Interviewer: A lysine on one of the target's strands faces a glutamate of the starting antibody Fv. The target is a DUF2185 domain-containing protein from Actinokineospora alba: MGAMKSKPKPSRKVYTTKPVVEGERVVWVCHDEDGDWQFFGETYVCEDDGRIIHLGHLLDQDESLRQVLHMPIGFAATRNDETSGWDIAPYEEDDDDEED

The Fv starts as: VH: QVQLQQSGTELKKPGASVKISCKATGYSLEYDATEWIKQRPGHGLEWIGEIVAHDGRSNYNENFKGKATFTANTSSNTVYMQLSSLTSEDSAVYYCARLLWGGKLDYWGQGTLVTVSA VL: DIVMTQSQKFMSTSVGDRVSVTCKASQNIYSNVAWYQEKPGQSPKTLIYSATNRASGVPDRFTGSASGTDFTLTITNVQSEDLAEYFCQQSYDDDITFGGGTKLEIK

Co-folded model of the target and the binder:
């Protein structure tokens, strides 16, 4: 039997935002339908403020992110503040790409 | 306007080293992955690796470990690739490119031709 | 490493035609594919990302599609300026890999 899929490694490229890279706390993590990882803070950003960095950078900033790295594809994790644990549930995308 | 400007053509002898620069204008490359890509004449594209300039974190294609080394100077908004112990197999055009959301290489430098001959 | 295979190295077509450039991934990479156009003497230009999304400024005659591990760039109403080499690329893995390229000739 081959090795089971493990958590993403620190070298994994992940999607995030400029505020998060600059220190804003991550409050939403998604392991999306494409197998990508997204790490967002509270600040809504436009596409120009999206960043692609190595996971290790975010882990150096916030060790608590390790708590959600076991999420299977199709799940997202949210938290309200630093004392809240992560609320993990299936990811549901808004219908913003459908006009009819 | 976003642009990546690379240093010029290099003519080298086997065993030498070369250092290629890639300067960004119109954006800060500090918190973005910058990719390095090799293209031999008449061949496809080969990913060498990437650097995030803020802390110098780099990820290398295994085939280029020991060959390529990335560095950065954030105050000049520039990343560098050094190729060591050059052989004729290193003769190629080398690109830097900006990686954006969706995994796309949205902006490419103009390319740097390196020719290695005795 | 994830291998991206473009089995057709050369293709020939005529202005006004429809042509499809194919690329096969060696494993499931979901929609993590981009397509590039490289014209003679120019750096590569992004056409498609995330398998189906057109990059800014790319005409709608360029479309991307996916079926399992088979990815397709389709060009309708081919124009003379579409003379180029086309590459697929995966970004699912930590390493980026490219297809070998497909050169499109316009008769």

How should I read the mutants?

Designer: Every structure and every effect on binding here is a computational prediction, not a measurement. That lysine is Lys13. Binder residues carry VH or VL, numbered sequentially along each chain; unprefixed residues are the target's. Each mutant is made from, and compared with, the incumbent, the best design so far.

Interviewer: What does VH Glu50Asp do?

Designer: It ranks far better and becomes the incumbent. Aspartate keeps the salt bridge to Lys13 and the hydrogen bond to His54, but no longer presses against the lysine. VH Glu35 gains its own bridge to Lys13, and VH Val52 meets Ile53. The shorter acid probably lets the lysine settle between both carboxylates.

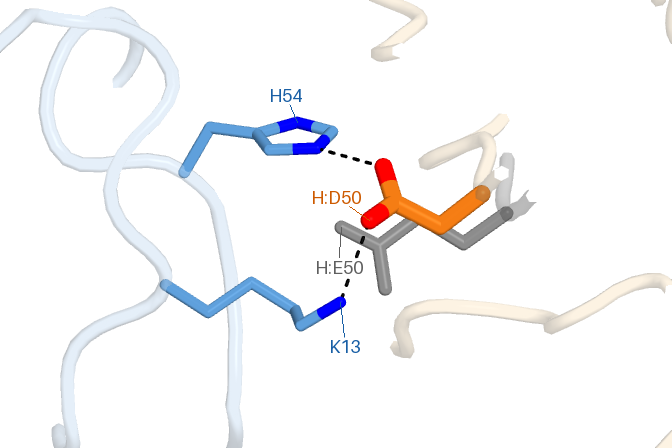
VH Glu50Asp, with the old side chain gray, the new one orange, and target Lys13 and His54 blue. Throughout, dashed lines are the polar contacts of just the one model drawn; the text follows the consensus of the predictions, so the two can differ.

Interviewer: And VH Leu100Ile?

Designer: It ranks about the same, and a tie leaves the incumbent in place. Either isomer only grazes Ile52.

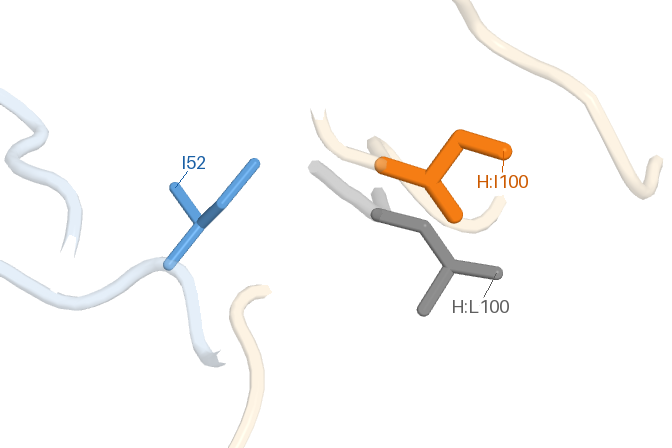
VH Leu100Ile beside target Ile52.

Interviewer: VL Asp95Pro?

Designer: No real change. Neither residue holds a steady target contact. Neighbouring VL Asp94 trades its Arg12 packing and its hydrogen bonds with Ser11 and Lys13 for a Lys13 salt bridge, perhaps an even exchange.

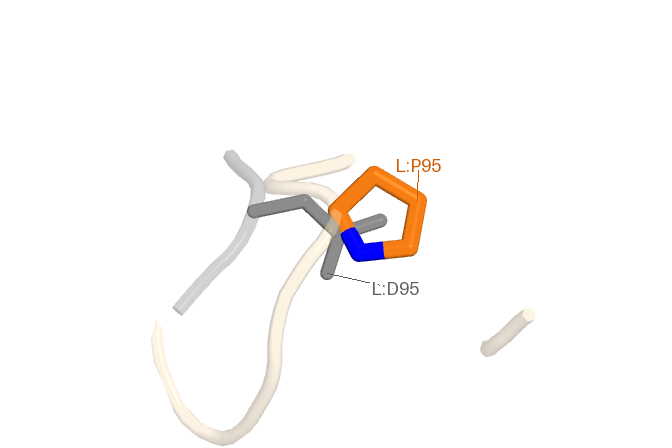
VL Asp95Pro, with no target residue close enough to draw.

Interviewer: How about VL Tyr30His?

Designer: It ranks level. Histidine still rests against Asp34, and a new hydrogen bond to the Glu33 backbone may offset losing Ile73.

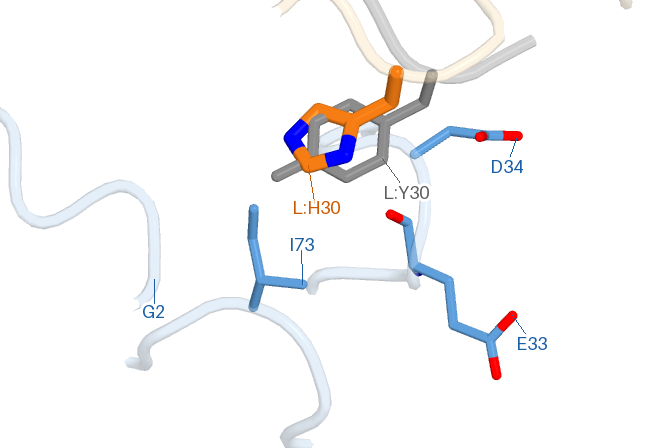
VL Tyr30His near target Glu33, Asp34 and Ile73.

Interviewer: VH Asp50Pro?

Designer: That ranks far worse. The modelled complex is too uncertain for reading contacts. Proline cannot supply aspartate's bonds to Lys13 and His54, and it may also distort the binder's backbone.

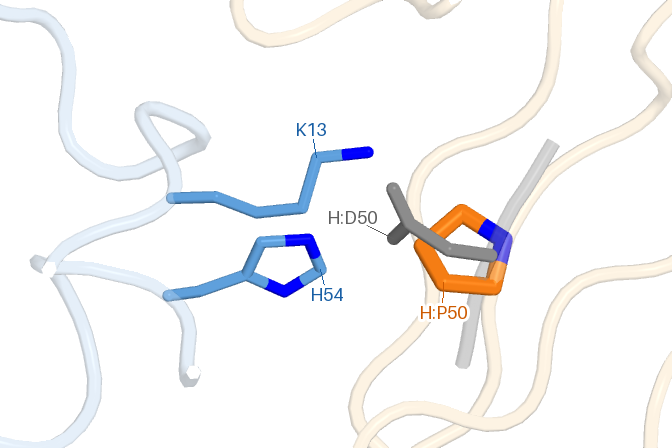
VH Asp50Pro with target Lys13 and His54.

Interviewer: What happens with VH Val52Tyr?

Designer: The mutant ranks worse. Valine lies against Ile53 and His54, whereas tyrosine touches Ile53 and His57. VH Asp32 gains a salt bridge to Arg51, but the backbone hydrogen bond between VH Ala33 and Ile52 disappears. The ring seems too bulky for a close fit along this strand.

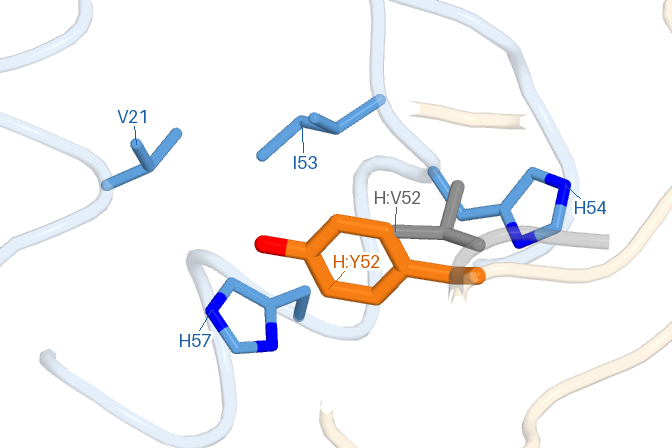
VH Val52Tyr among target Ile53, His54 and His57.

Interviewer: VL Asp94Asn?

Designer: It ties. Aspartate contacts Ser11 and Arg12, while asparagine shifts onto Lys13, keeping the hydrogen bond from its own backbone. The charge appears dispensable.

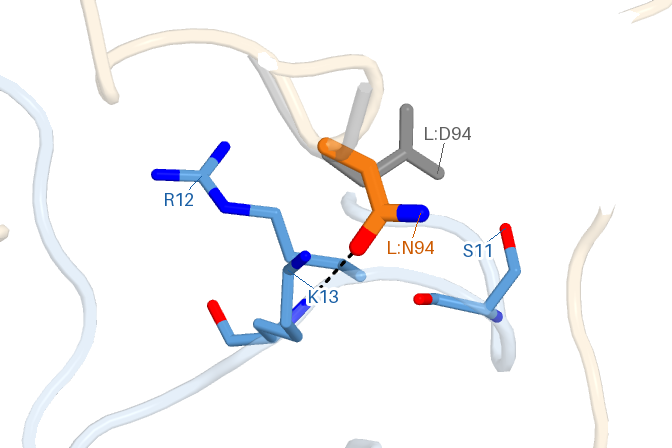
VL Asp94Asn beside target Ser11, Arg12 and Lys13.

Interviewer: And VL Asp94Gln?

Designer: Another tie. Glutamine drops the Ser11 hydrogen bond but retains the packing and the backbone bond to Lys13, which needs no particular side chain.

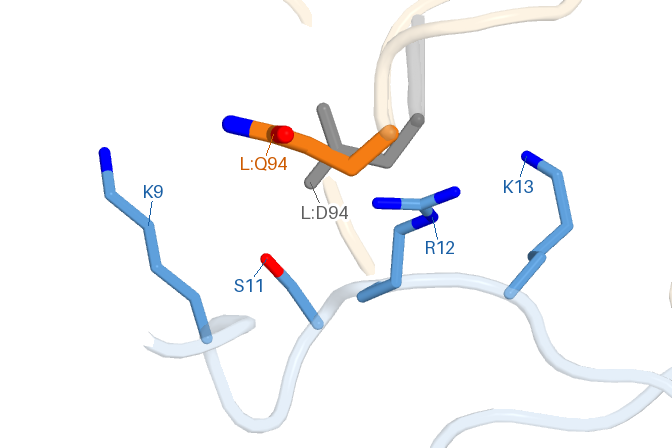
VL Asp94Gln beside target Ser11, Arg12 and Lys13.

Interviewer: VH Asp55Ala + VH Asn59Asp?

Designer: Together they rank worse. Alanine gives up the hydrogen bond to His57 and most of that contact, while the new aspartate lies against His54 instead of Ser11. Ile52 loses its backbone bond with VH Ala33 and its packing with VH Trp101. Either substitution could be responsible.

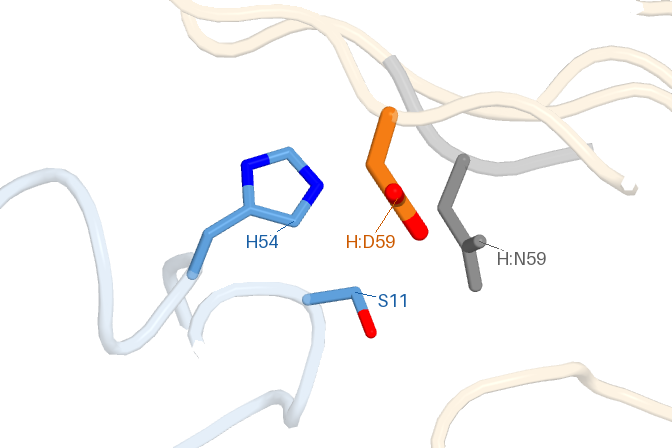
VH Asn59Asp with target Ser11 and His54.

Interviewer: What about VL Tyr30Lys?

Designer: The ranking hardly moves. Lysine touches Asp34 without forming a salt bridge and lets go of Ile73. VL Asp94 also loses its hydrogen bonds to Ser11 and Lys13, at no evident cost.

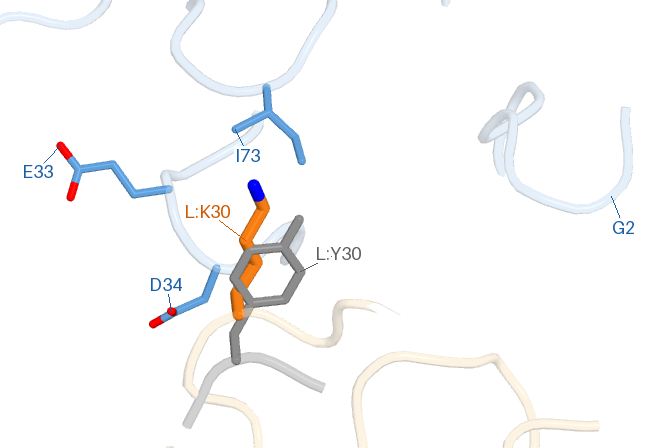
VL Tyr30Lys near target Glu33, Asp34 and Ile73.

Interviewer: VH Asp32Trp + VL Ile96Phe?

Designer: This pair ranks better and is carried forward. Both old side chains scarcely reach the target. Now tryptophan covers Gly50, Arg51 and Ile52, phenylalanine leans on Lys13, and VH Tyr31 makes a backbone hydrogen bond with Ile52. Aromatic rings plausibly suit the long arginine and lysine side chains, though neither substitution can take the credit alone.

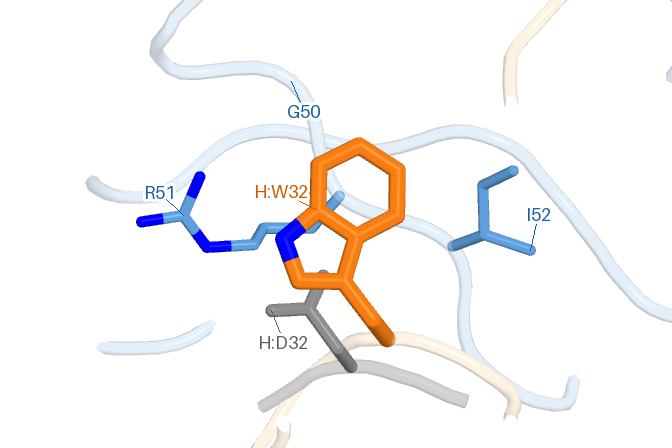
VH Asp32Trp with target Gly50, Arg51 and Ile52.

Interviewer: VL Asn32His?

Designer: It ranks worse. Histidine keeps the hydrogen bond to the Asp34 backbone and adds packing and a bond to Asp36, while VL Tyr92 loses a backbone bond to Arg12. These contacts do not clearly explain the drop.

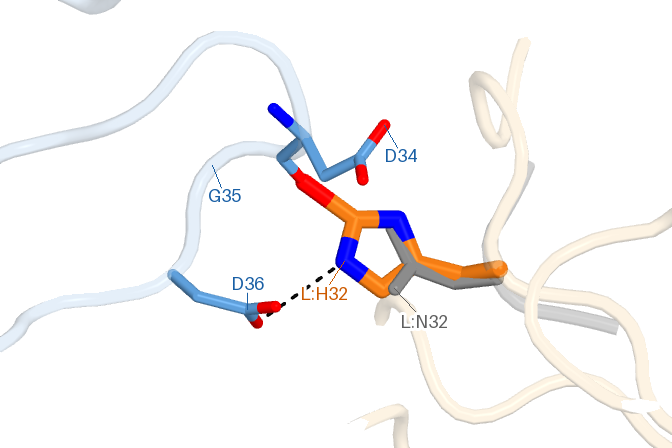
VL Asn32His beside target Asp34, Gly35 and Asp36.

Interviewer: How does VH Ala33Met fare?

Designer: It ranks better, giving a new incumbent. Alanine touches Lys13; methionine also reaches Ile53 and His54. The backbone bonds from this position and VH Tyr31 to Ile52 are lost, but VH Trp101 gains Thr16. Filling space with a flexible, nonpolar side chain probably outweighs the losses.

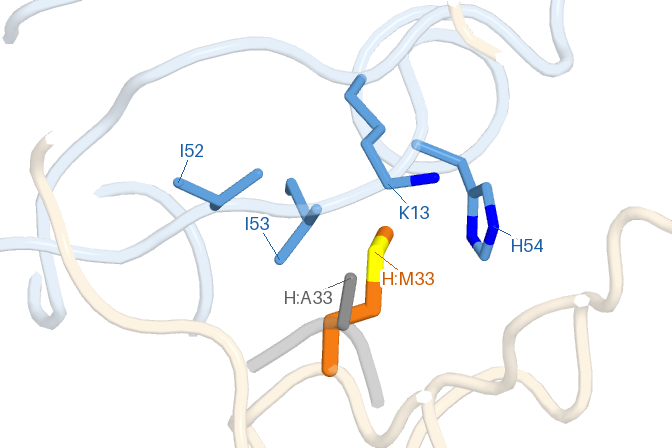
VH Ala33Met among target Lys13, Ile52, Ile53 and His54.

Interviewer: VH Trp32Asp + VL Asn32His?

Designer: They rank about even with the incumbent, so neither is kept. Aspartate replaces tryptophan's packing against Arg51 with a salt bridge, and histidine again reaches Asp36. Arg51 may accept either kind of partner, although the paired change obscures the individual effects.

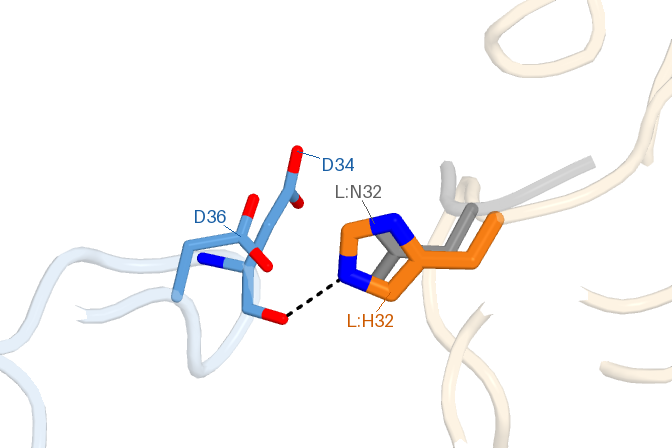
VL Asn32His with target Asp34 and Asp36.

Interviewer: VH Arg57Ser + VH Leu99Ala?

Designer: That combination ranks worse. Serine hydrogen-bonds to His54 but lacks arginine's salt bridge to Asp60 and bond to the Gly56 backbone. Alanine only brushes Ile52, where leucine fits against both it and Lys13. Lost reach at either position could account for the result.

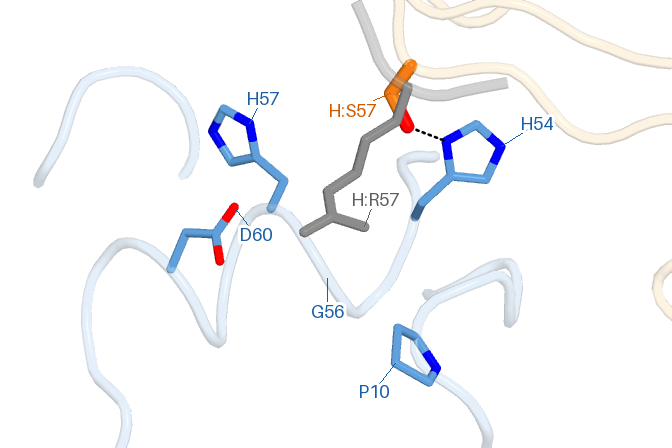
VH Arg57Ser near target His54, Gly56 and Asp60.

Interviewer: What about VH Asp50Glu in this incumbent?

Designer: It ranks far worse. Glutamate still bonds to Lys13 and His54, but presses against both, and VH Glu35 loses its bridge to the lysine. One extra methylene apparently crowds this spot in both backgrounds.

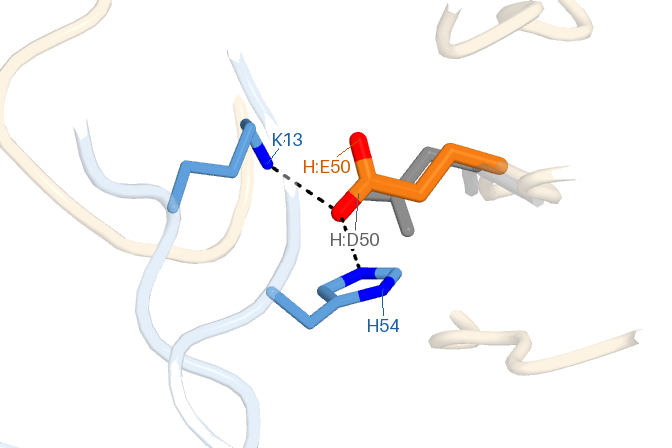
VH Asp50Glu with target Lys13 and His54.

Interviewer: VL Tyr30Lys + VL Tyr92Asn?

Designer: The rank is essentially unchanged. Lysine exchanges Ile73 for Glu33 while staying on Asp34, and VL position 92 only skims the target with either residue. This edge seems tolerant.

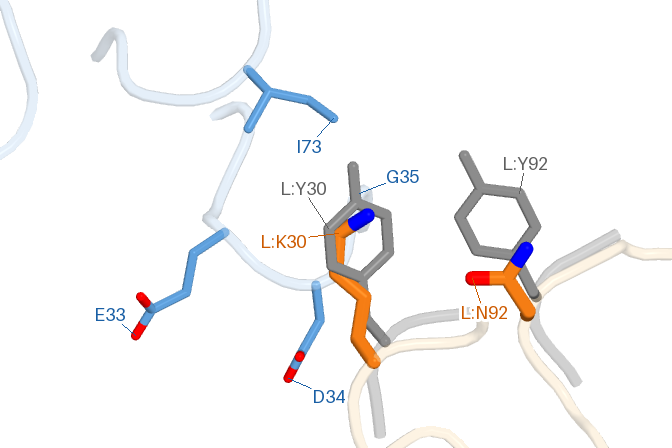
VL Tyr30Lys + VL Tyr92Asn near target Glu33, Asp34, Gly35 and Ile73.

Interviewer: VH Leu99Ile?

Designer: It ranks alongside the incumbent, which stays. Isoleucine preserves the packing against Lys13 and Ile52, suggesting that branching matters little here.

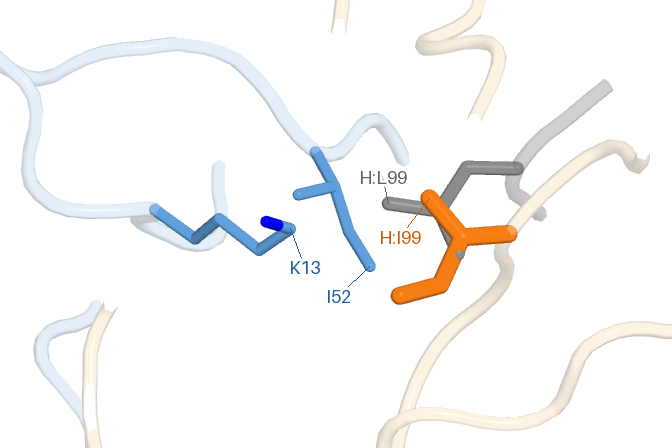
VH Leu99Ile with target Lys13 and Ile52.

Interviewer: Which design comes out best?

Designer: The one carrying VH Asp32Trp + VH Ala33Met + VH Glu50Asp + VL Ile96Phe. It ranks far better than the start, and its interface is confidently predicted. Its sequence is: VH: QVQLQQSGTELKKPGASVKISCKATGYSLEYWMTEWIKQRPGHGLEWIGDIVAHDGRSNYNENFKGKATFTANTSSNTVYMQLSSLTSEDSAVYYCARLLWGGKLDYWGQGTLVTVSA VL: DIVMTQSQKFMSTSVGDRVSVTCKASQNIYSNVAWYQEKPGQSPKTLIYSATNRASGVPDRFTGSASGTDFTLTITNVQSEDLAEYFCQQSYDDDFTFGGGTKLEIK

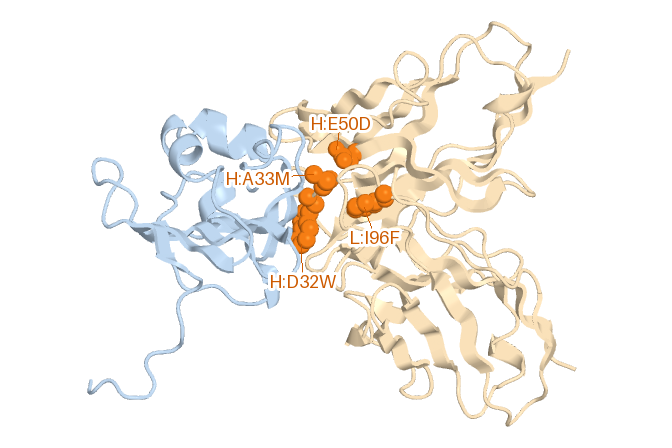
The final complex, with the target pale blue, the binder pale orange, and side chains that differ from the start as orange spheres.

Interviewer: So what does this target want from a binder?

Designer: Above all, the predictions favor a short acid at VH 50, bonding to Lys13 and His54 while VH Glu35 shares the lysine. Around it they favor nonpolar packing: methionine at VH 33, compact valine at VH 52, and leucine or isoleucine at VH 99. VH Trp32 and VL Phe96 help as a pair, though the tryptophan may be replaceable.

VH Asp55 and VH Arg57, facing His57 and Asp60, look worth keeping, with evidence only from double substitutions. VH Trp101 spans Tyr15, Phe40 and Arg51, but no mutant tests it. VL 30, VL 94, VL 95 and VH 100 tolerate the substitutions tried without improving. The predictions disfavor glutamate or proline at VH 50, tyrosine at VH 52, and histidine introduced alone at VL 32.